Tuning a nanobody against a cupin domain protein

The target was a cupin domain-containing protein from an Actinomycetes bacterium. The site was a patch of strands and neighbouring loops, where valines, prolines and glycines lay alongside charged side chains.

The target sequence was: MTSYRLVDAADFEGRRKPVARELGARAVKLNQFDSQPGQGGHEHDERESGQEEVYVALRGSGVLRVDGEEVPLEPGRYVLVEPEATRQVVAGPEGLSYAVVGAVVESGS

The starting binder was a nanobody of 113 residues: QVQLQESGGGLVQAGGSLRLSCAASGNISKIVYVGWYRQAPGKEREFVAAISNRGTAYYADSVKGRFTISRDNAKNTVYLQMNSLKPEDTAVYYCASIARGYWGQGTQVTVSS

Modelled complex:
């Protein structure tokens, strides 16, 4: 077993790329999404999973809607979304490539 | 909830100009992308132009250099200046909130040859 594993985004087909799963990550969830102009992801929350998520734009631009409020999503901007918030990403007119990094929020003891 | 209302359509001769307006009922500065789409009879609705709340403009190839989109957040209005109009530009033009999927009722533009 090597001390690292890698994948390239080009190794995936389709809009959703389950990067962390393909790497075999055990604690960190990471998905990349490559959305066409105007394409929206699923509107949802993470109440049941208990995951906080950080949204990161890689290329292009778009909107992260959080509890009905529009937040511009573009390279260099990072947005933390609490598990309870309803969120959806919609790609802008040029399309959007973005990643979502998630982990379960743990209580301290 | 933001409601969108288009105006400024009409009949114009080829080579002429029209300016379309899209008035928002709510605070348009909270909407990141406002766009214009058009639909000619028997055709699918197609993208024309969009503008971000930071002023970045996007255009379909078929209108680049002829159309200019602009945004006035203080007036809650987006404009589409259409110059050098061609008969192929004949359509109903819709203003839209791209991320929310809200559409206006449309305004007819007819370009006669």
């Amino acid at each position: 077993m090597t001390s690292y594993r890698l994948v390239d985004a080009a190794d995936f087909e389709g809009r959703r790329k389950p990067v962390a799963r393909e790497l075999g990550a055990r604690a960190v969830k990471l998905n990349q999404f490559d959305s066409q102009p105007g394409q929206g992801g699923h509107e949802h929350d993470e109440r049941e999973s208990g995951q906080e998520e950080v949204y990161v734009a890689l290329r292009g631009s778009g909107v992260l809607r959080v509890d009905g409020e529009e937040v511009p999503l573009e390279p260099g901007r990072y947005v933390l979304v609490e598990p309870e918030a309803t969120r959806q990403v919609v790609a802008g007119p040029e399309g959007l490539s973005y990643a979502v990094v998630g982990a379960v929020v743990e209580s301290g003891s | 909830q933001v409601q969108l209302q288009e105006s400024g359509g009409g009949l114009v001769q080829a080579g002429g100009s029209l300016r379309l307006s899209c008035a928002a009922s709510g605070n348009i500065s909270k909407i990141v992308y406002v766009g214009w789409y058009r639909q000619a009879p028997g055709k699918e609705r197609e993208f024309v132009a969009a503008i971000s709340n930071r002023g970045t403009a996007y255009y379909a190839d078929s209108v680049k250099g002829r159309f200019t989109i602009s945004r006035d957040n203080a007036k809650n209005t987006v404009y589409l200046q259409m110059n050098s109009l061609k008969p192929e530009d004949t359509a109903v033009y819709y203003c839209a909130s791209i991320a929310r999927g809200y559409w206006g009722q449309g305004t007819q533009v007819t370009v006669s040859s």

Every structure and binding outcome described here was computed, not measured. Residues are numbered sequentially along each chain, without an antibody numbering scheme.

In the starting model, all three of the nanobody's binding loops reached the target. In CDR1, V32 rested against target V63 and P72 and made a backbone hydrogen bond to E70, while its neighbour Y33 lay across the adjoining surface. Framework residue F47 joined A50 and Y58 of CDR2 around target P93, and A99 of CDR3 met target V63 and V90. Binder R54 and R100 formed salt bridges with target E74 and E70, respectively. Each round was made from, and compared with, the best design so far, called the baseline.

In round 1, Y to I at position 33 greatly weakened predicted binding. The CDR1 tyrosine had covered target G62, V63, G92 and P93 and hydrogen bonded to S61. With isoleucine, the binder could not be placed reliably on the target. Glycines leave the backbone exposed, and a branched side chain probably covers such a surface less well than a flat ring.

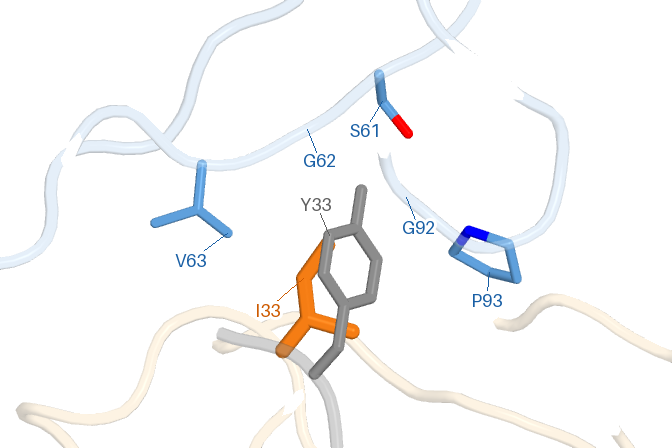
Y to I at position 33, with the old side chain in gray, the new one in orange, and target S61, G62, V63, G92 and P93 in blue. Here and below, any dashes link polar atoms that lie close in one sampled model; only those that persist from model to model count as bonds in the text.

Round 2 tried Y to E at position 33, best thought of as a large downgrade to predicted binding. No dependable bound arrangement emerged. Glutamate would put a negative charge against target V63 and P93, which could offer little in return for the water it would have to shed.

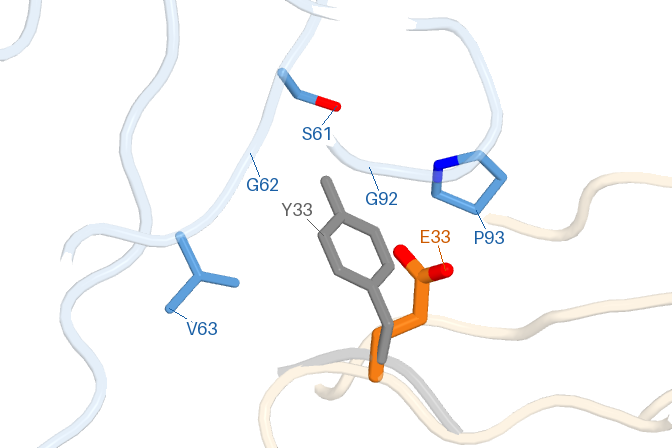
Y to E at position 33, overlaid on the baseline pose near target S61, V63 and P93.

The round 3 variant, Y to H at position 33, was predicted to engage the target far less strongly than the baseline did. Its placement was uncertain too. Histidine kept an aromatic ring, but perhaps one too small and polar for the surface that tyrosine had covered.

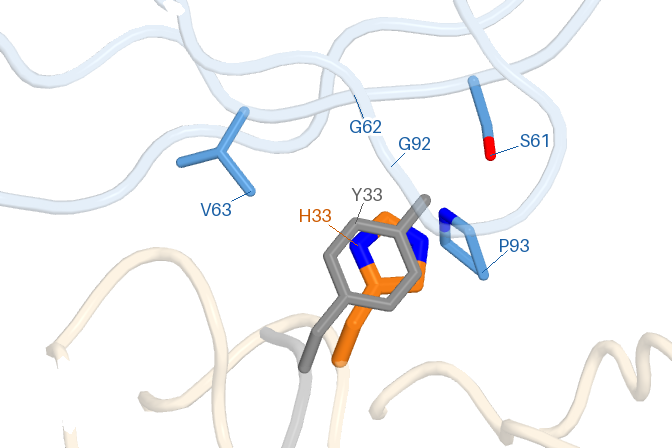
Y to H at position 33, beside target G62, V63, G92 and P93.

Under Y to R at position 33, in round 4, the modelled interaction was strongly disfavoured. Arginine has length and can donate hydrogen bonds, yet it gave no convincing complex. A flexible, charged chain seemed a poor replacement for a rigid ring, and the starting design remained the baseline.

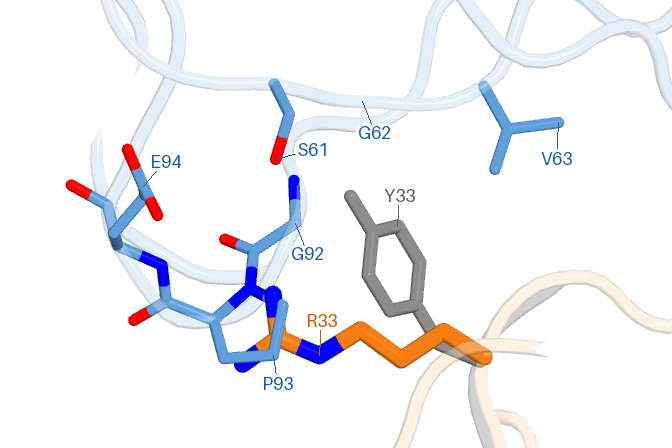
Y to R at position 33, overlaid on the baseline pose near target S61, V63, P93 and E94.

Round 5 combined Y to F at position 33 with S to N at position 97, and predicted affinity increased. Phenylalanine gave up the hydrogen bond to target S61 but kept the ring's packing against G62, V63, G92 and P93. In CDR3, serine had only grazed target E70, whereas the longer asparagine hydrogen bonded to it.

Elsewhere, binder Y58 gained a hydrogen bond to target E94 and binder I98 reached target P93, while binder R100 lost its packing against target E70. Neither substitution could be credited alone, and both went into the new baseline.

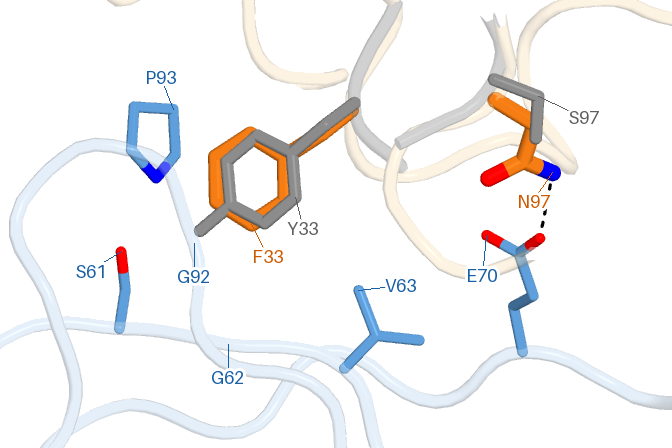
Y to F at position 33 and S to N at position 97, with target S61, V63, E70 and P93.

When round 6 applied V to L at position 32 and A to Y at position 99, predicted binding went down sharply. Both original residues had touched target V63, one from CDR1 and the other from CDR3, and the variant found no clear way to sit on the target. Both replacements were larger, so either could have caused crowding.

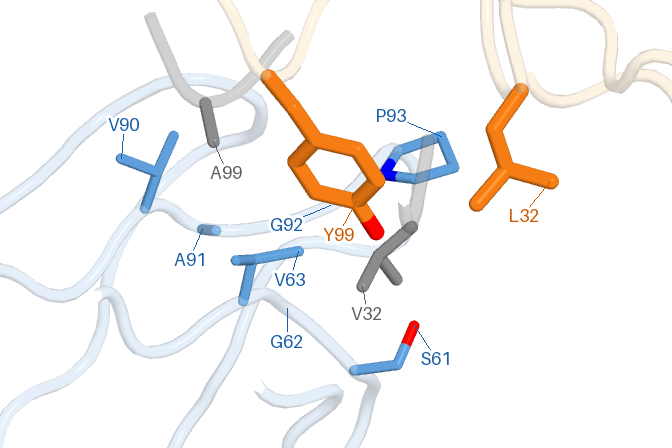
V to L at position 32 and A to Y at position 99, near target V63, V90 and P93.

In round 7, I to L at position 31 together with Y to N at position 58 greatly weakened predicted binding. The CDR1 isoleucine had scarcely met target E70, but the CDR2 tyrosine had lain against target P93 and E94 and hydrogen bonded to the latter. Losing that ring was a plausible cause, though paired substitutions and an unreliable model left the question open.

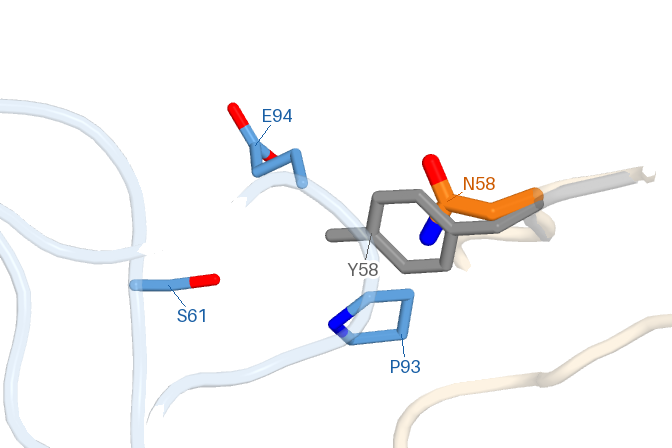
Y to N at position 58, overlaid on the baseline pose near target S61, P93 and E94.

Round 8 took A to Y at position 99 by itself, and it amounted to a severe downgrade in predicted binding. Alanine's methyl group had fitted against target V63 and V90, whereas tyrosine left the binder without a credible placement, probably for lack of room. This substitution was enough to account for round 6, although that did not show leucine at position 32 to be harmless.

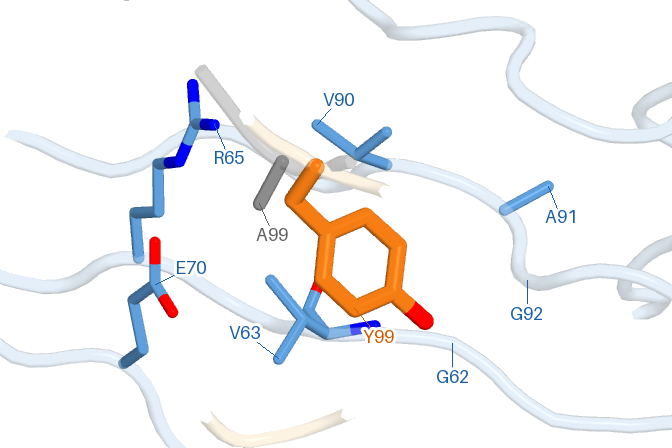
A to Y at position 99, beside target V63, R65, E70 and V90.

The round 9 variant, with Y to R at position 58 and A to H at position 99, was modelled as engaging the target much less strongly than the baseline. There was no trustworthy complex to inspect. Arginine removed the ring beside target P93, and histidine brought bulk and polarity toward target V63 and V90. Either or both could have been responsible.

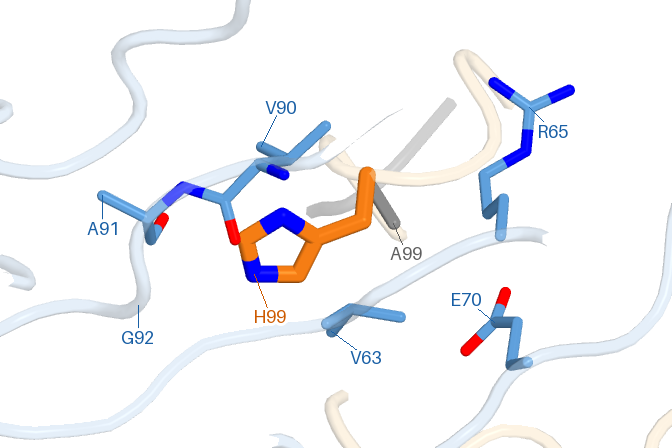
A to H at position 99, overlaid on the baseline pose near target V63 and V90.

With A to N at position 50, in round 10, interaction was predicted to be heavily disfavoured. This CDR2 alanine had sat against target P93, and the variant had no well-defined bound position. Binder F33, F47 and Y58 gathered around the same proline, so a larger, polar amide may have been hard to accommodate.

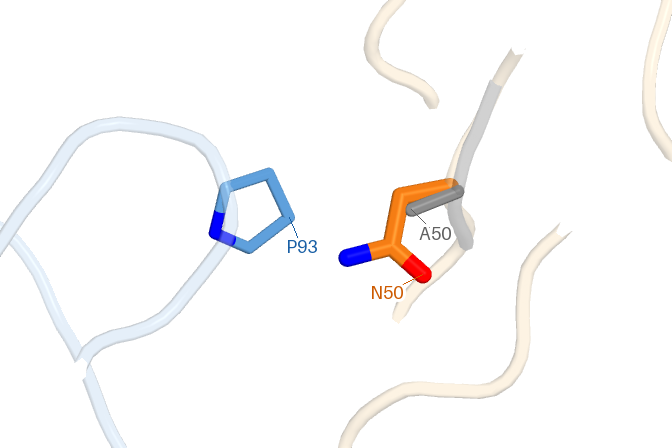
A to N at position 50, overlaid on the baseline pose beside target P93.

After Y to I at position 58, in round 11, expected affinity decreased. Isoleucine still touched target P93 and E94 but could not keep the hydrogen bond to E94. Binder F33 also lost contact with target G62 and V63, as did binder A50 with target P93. New contacts from binder V32 to target V71 and binder R54 to target P72 apparently did not compensate. The tyrosine may have helped seat the whole binder, and it was retained.

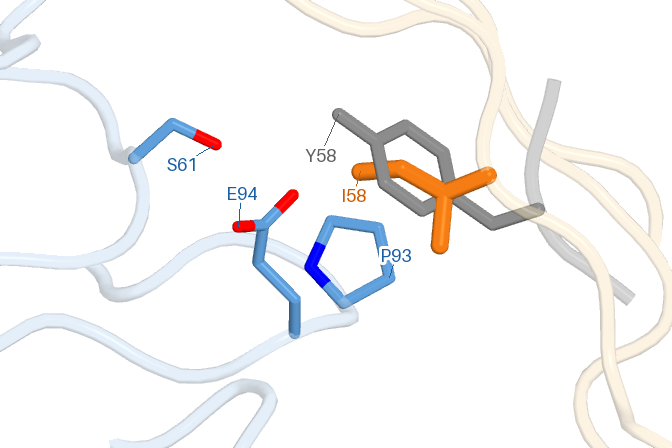
Y to I at position 58, with target S61, P93 and E94.

When I to W at position 31 was applied in round 12, predicted binding went up. The residue's own contacts did not explain this, since tryptophan, like isoleucine, only brushed target E70. However, binder I98 moved its contact from target P93 to G38, and binder R100 again lay against target E70. The large CDR1 ring may have acted indirectly by positioning CDR3. W31 joined the baseline.

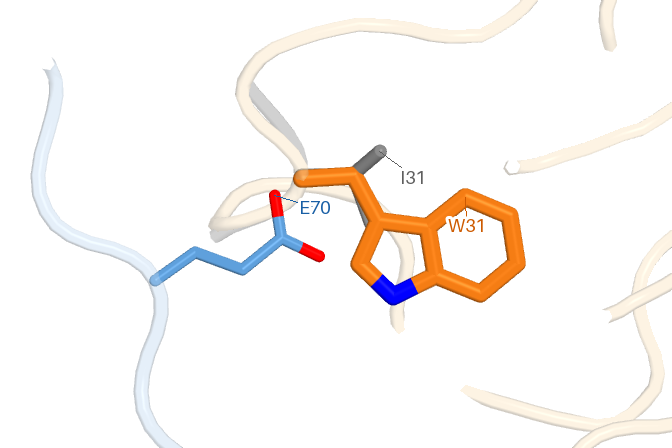
I to W at position 31, near target E70.

In round 13, W to N at position 31 weakened predicted binding by a wide margin. Asparagine had the same marginal contact with target E70, but binder I98 no longer reached target G38. That fitted an indirect role for nonpolar bulk at position 31, though the contacts hardly explained so large a drop.

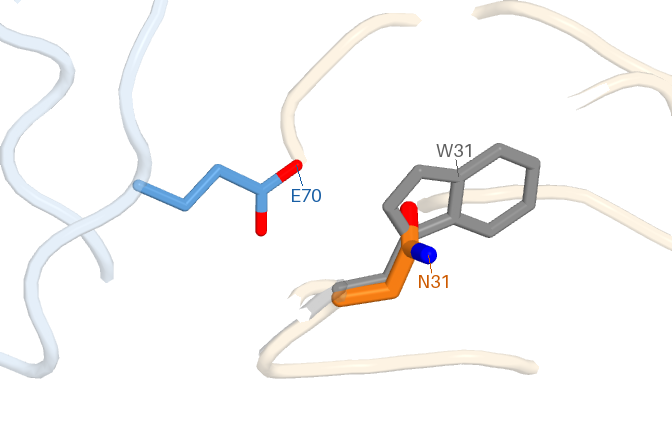
W to N at position 31, near target E70.

Round 14 paired W to I at position 31 with F to Y at position 33, a major downgrade to computed binding. Restoring these starting residues brought back the hydrogen bond to target S61, but binder I98 and R100 lost their packing against target G38 and E70, respectively. The two effects could not be separated, but regaining a hydrogen bond did not ensure a better design.

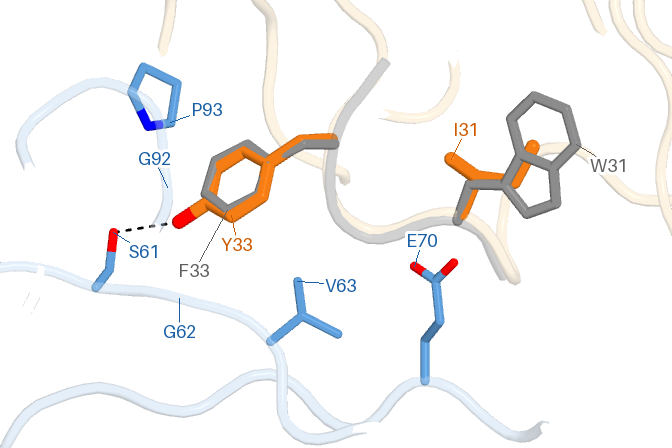
W to I at position 31 and F to Y at position 33, with target S61, V63, E70 and P93.

The round 15 variant, N to Y at position 97, was expected to engage the target far less strongly than the baseline. Asparagine had hydrogen bonded to target E70, and with tyrosine no reliable complex appeared. Tyrosine can also donate a hydrogen bond, but its hydroxyl sits beyond a bulky ring, which probably did not suit the space.

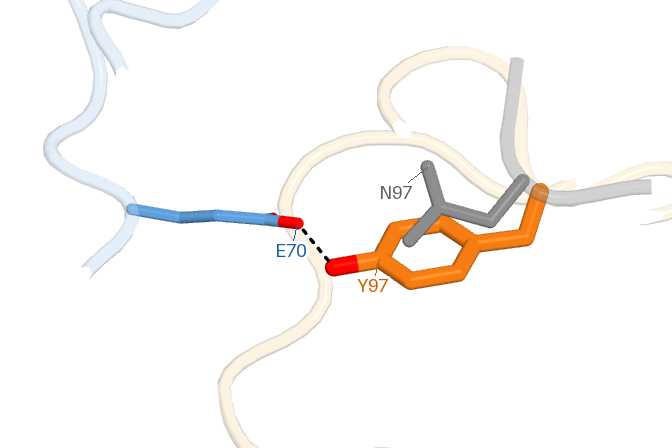
N to Y at position 97, beside target E70.

Under R to I at position 100, in round 16, the predicted interaction was disfavoured. The CDR3 arginine had rested against target E70, formed a salt bridge with it and hydrogen bonded to the backbone of target G68. Isoleucine traded all this for packing against target R65, apparently too little to replace the polar contacts. The baseline kept R100.

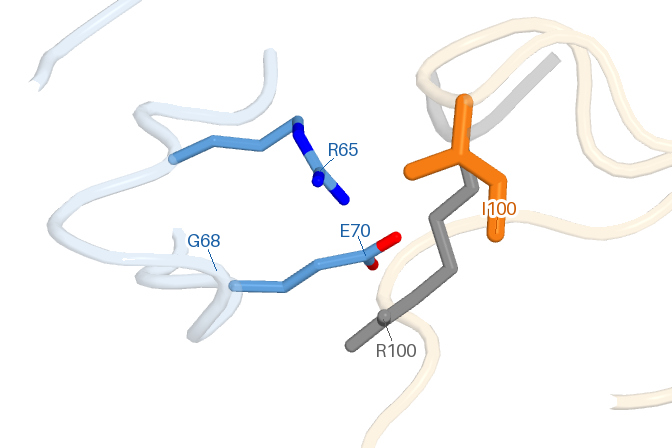
R to I at position 100, with target R65, G68 and E70.

Following N to Y at position 53, in round 17, computed affinity increased. The CDR2 asparagine had hardly reached target P72. Tyrosine settled against that proline and hydrogen bonded to target E74 and R77. It seemed well matched to this spot, since aromatic rings pack well with proline and a hydroxyl can both donate and accept hydrogen bonds. Y53 was carried forward.

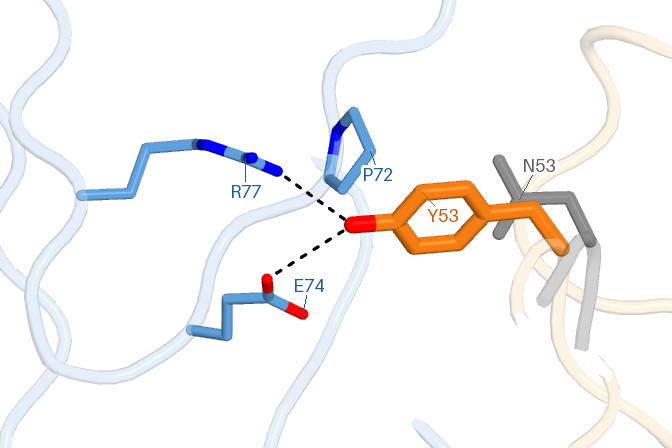
N to Y at position 53, with target P72, E74 and R77.

When round 18 applied W to P at position 31 and Y to F at position 53, predicted binding went down steeply. The binder's placement became uncertain. Phenylalanine lacked the hydroxyl for bonding to target E74 and R77, while proline removed tryptophan's bulk and may have distorted CDR1. The loss could not be assigned to either alone.

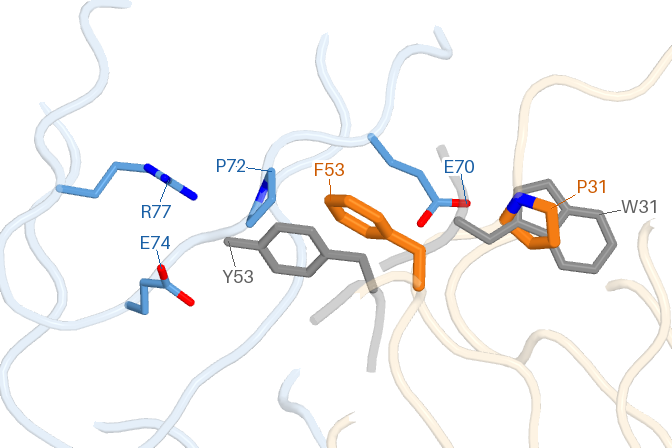
W to P at position 31 and Y to F at position 53, overlaid on the baseline pose near target E70, P72, E74 and R77.

In round 19, R to N at position 54 had essentially no effect on predicted binding. The CDR2 arginine had formed a salt bridge with target E74 while lying close to the positive charge of target R77. Asparagine made no lasting contact, so an attraction and a repulsion may have been removed together. The baseline kept R54.

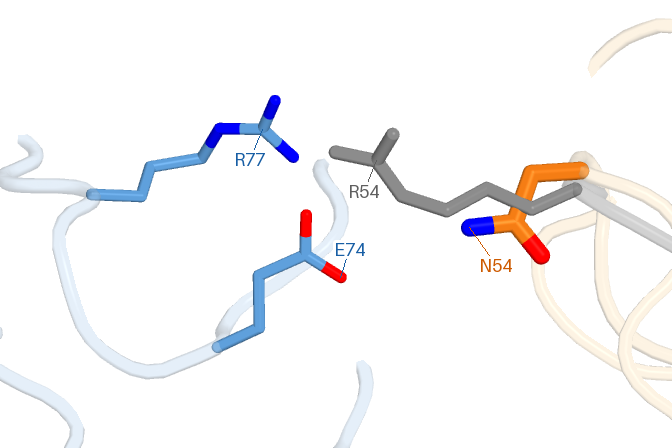
R to N at position 54, with target E74 and R77.

The best design overall was the one from round 17, which was predicted to bind far better than the start. It carried I to W at position 31, Y to F at position 33, N to Y at position 53 and S to N at position 97.

Its sequence was: QVQLQESGGGLVQAGGSLRLSCAASGNISKWVFVGWYRQAPGKEREFVAAISYRGTAYYADSVKGRFTISRDNAKNTVYLQMNSLKPEDTAVYYCANIARGYWGQGTQVTVSS

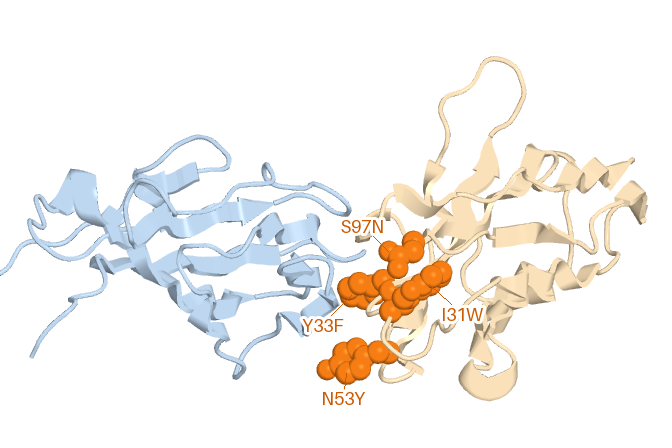
The final complex, with the target in pale blue, the binder in pale orange and the side chains that differ from the start as orange spheres.

The predictions favoured a binder that covered the target's valine, glycine and proline surface with a mix of rings and small nonpolar side chains. That meant a six-membered aromatic ring at binder position 33, phenylalanine in the best design, along with tyrosine at 58 and alanines at 50 and 99. Binder V32 and F47 completed this packing, though neither was tested alone. Tryptophan was preferred at 31 despite making little direct contact.

Around that surface, the models favoured polar partners for the target's charges: binder N97 and R100 for target E70, binder Y53 for target E74 and R77, and binder Y58 for target E94. The salt bridge from binder position 54 appeared dispensable. The predictions argued against charged, branched or smaller polar side chains at 33, larger residues at 50, 97 and 99, a small polar residue at 31, and giving up the hydrogen bonds at 58 or 100 for nonpolar contact alone.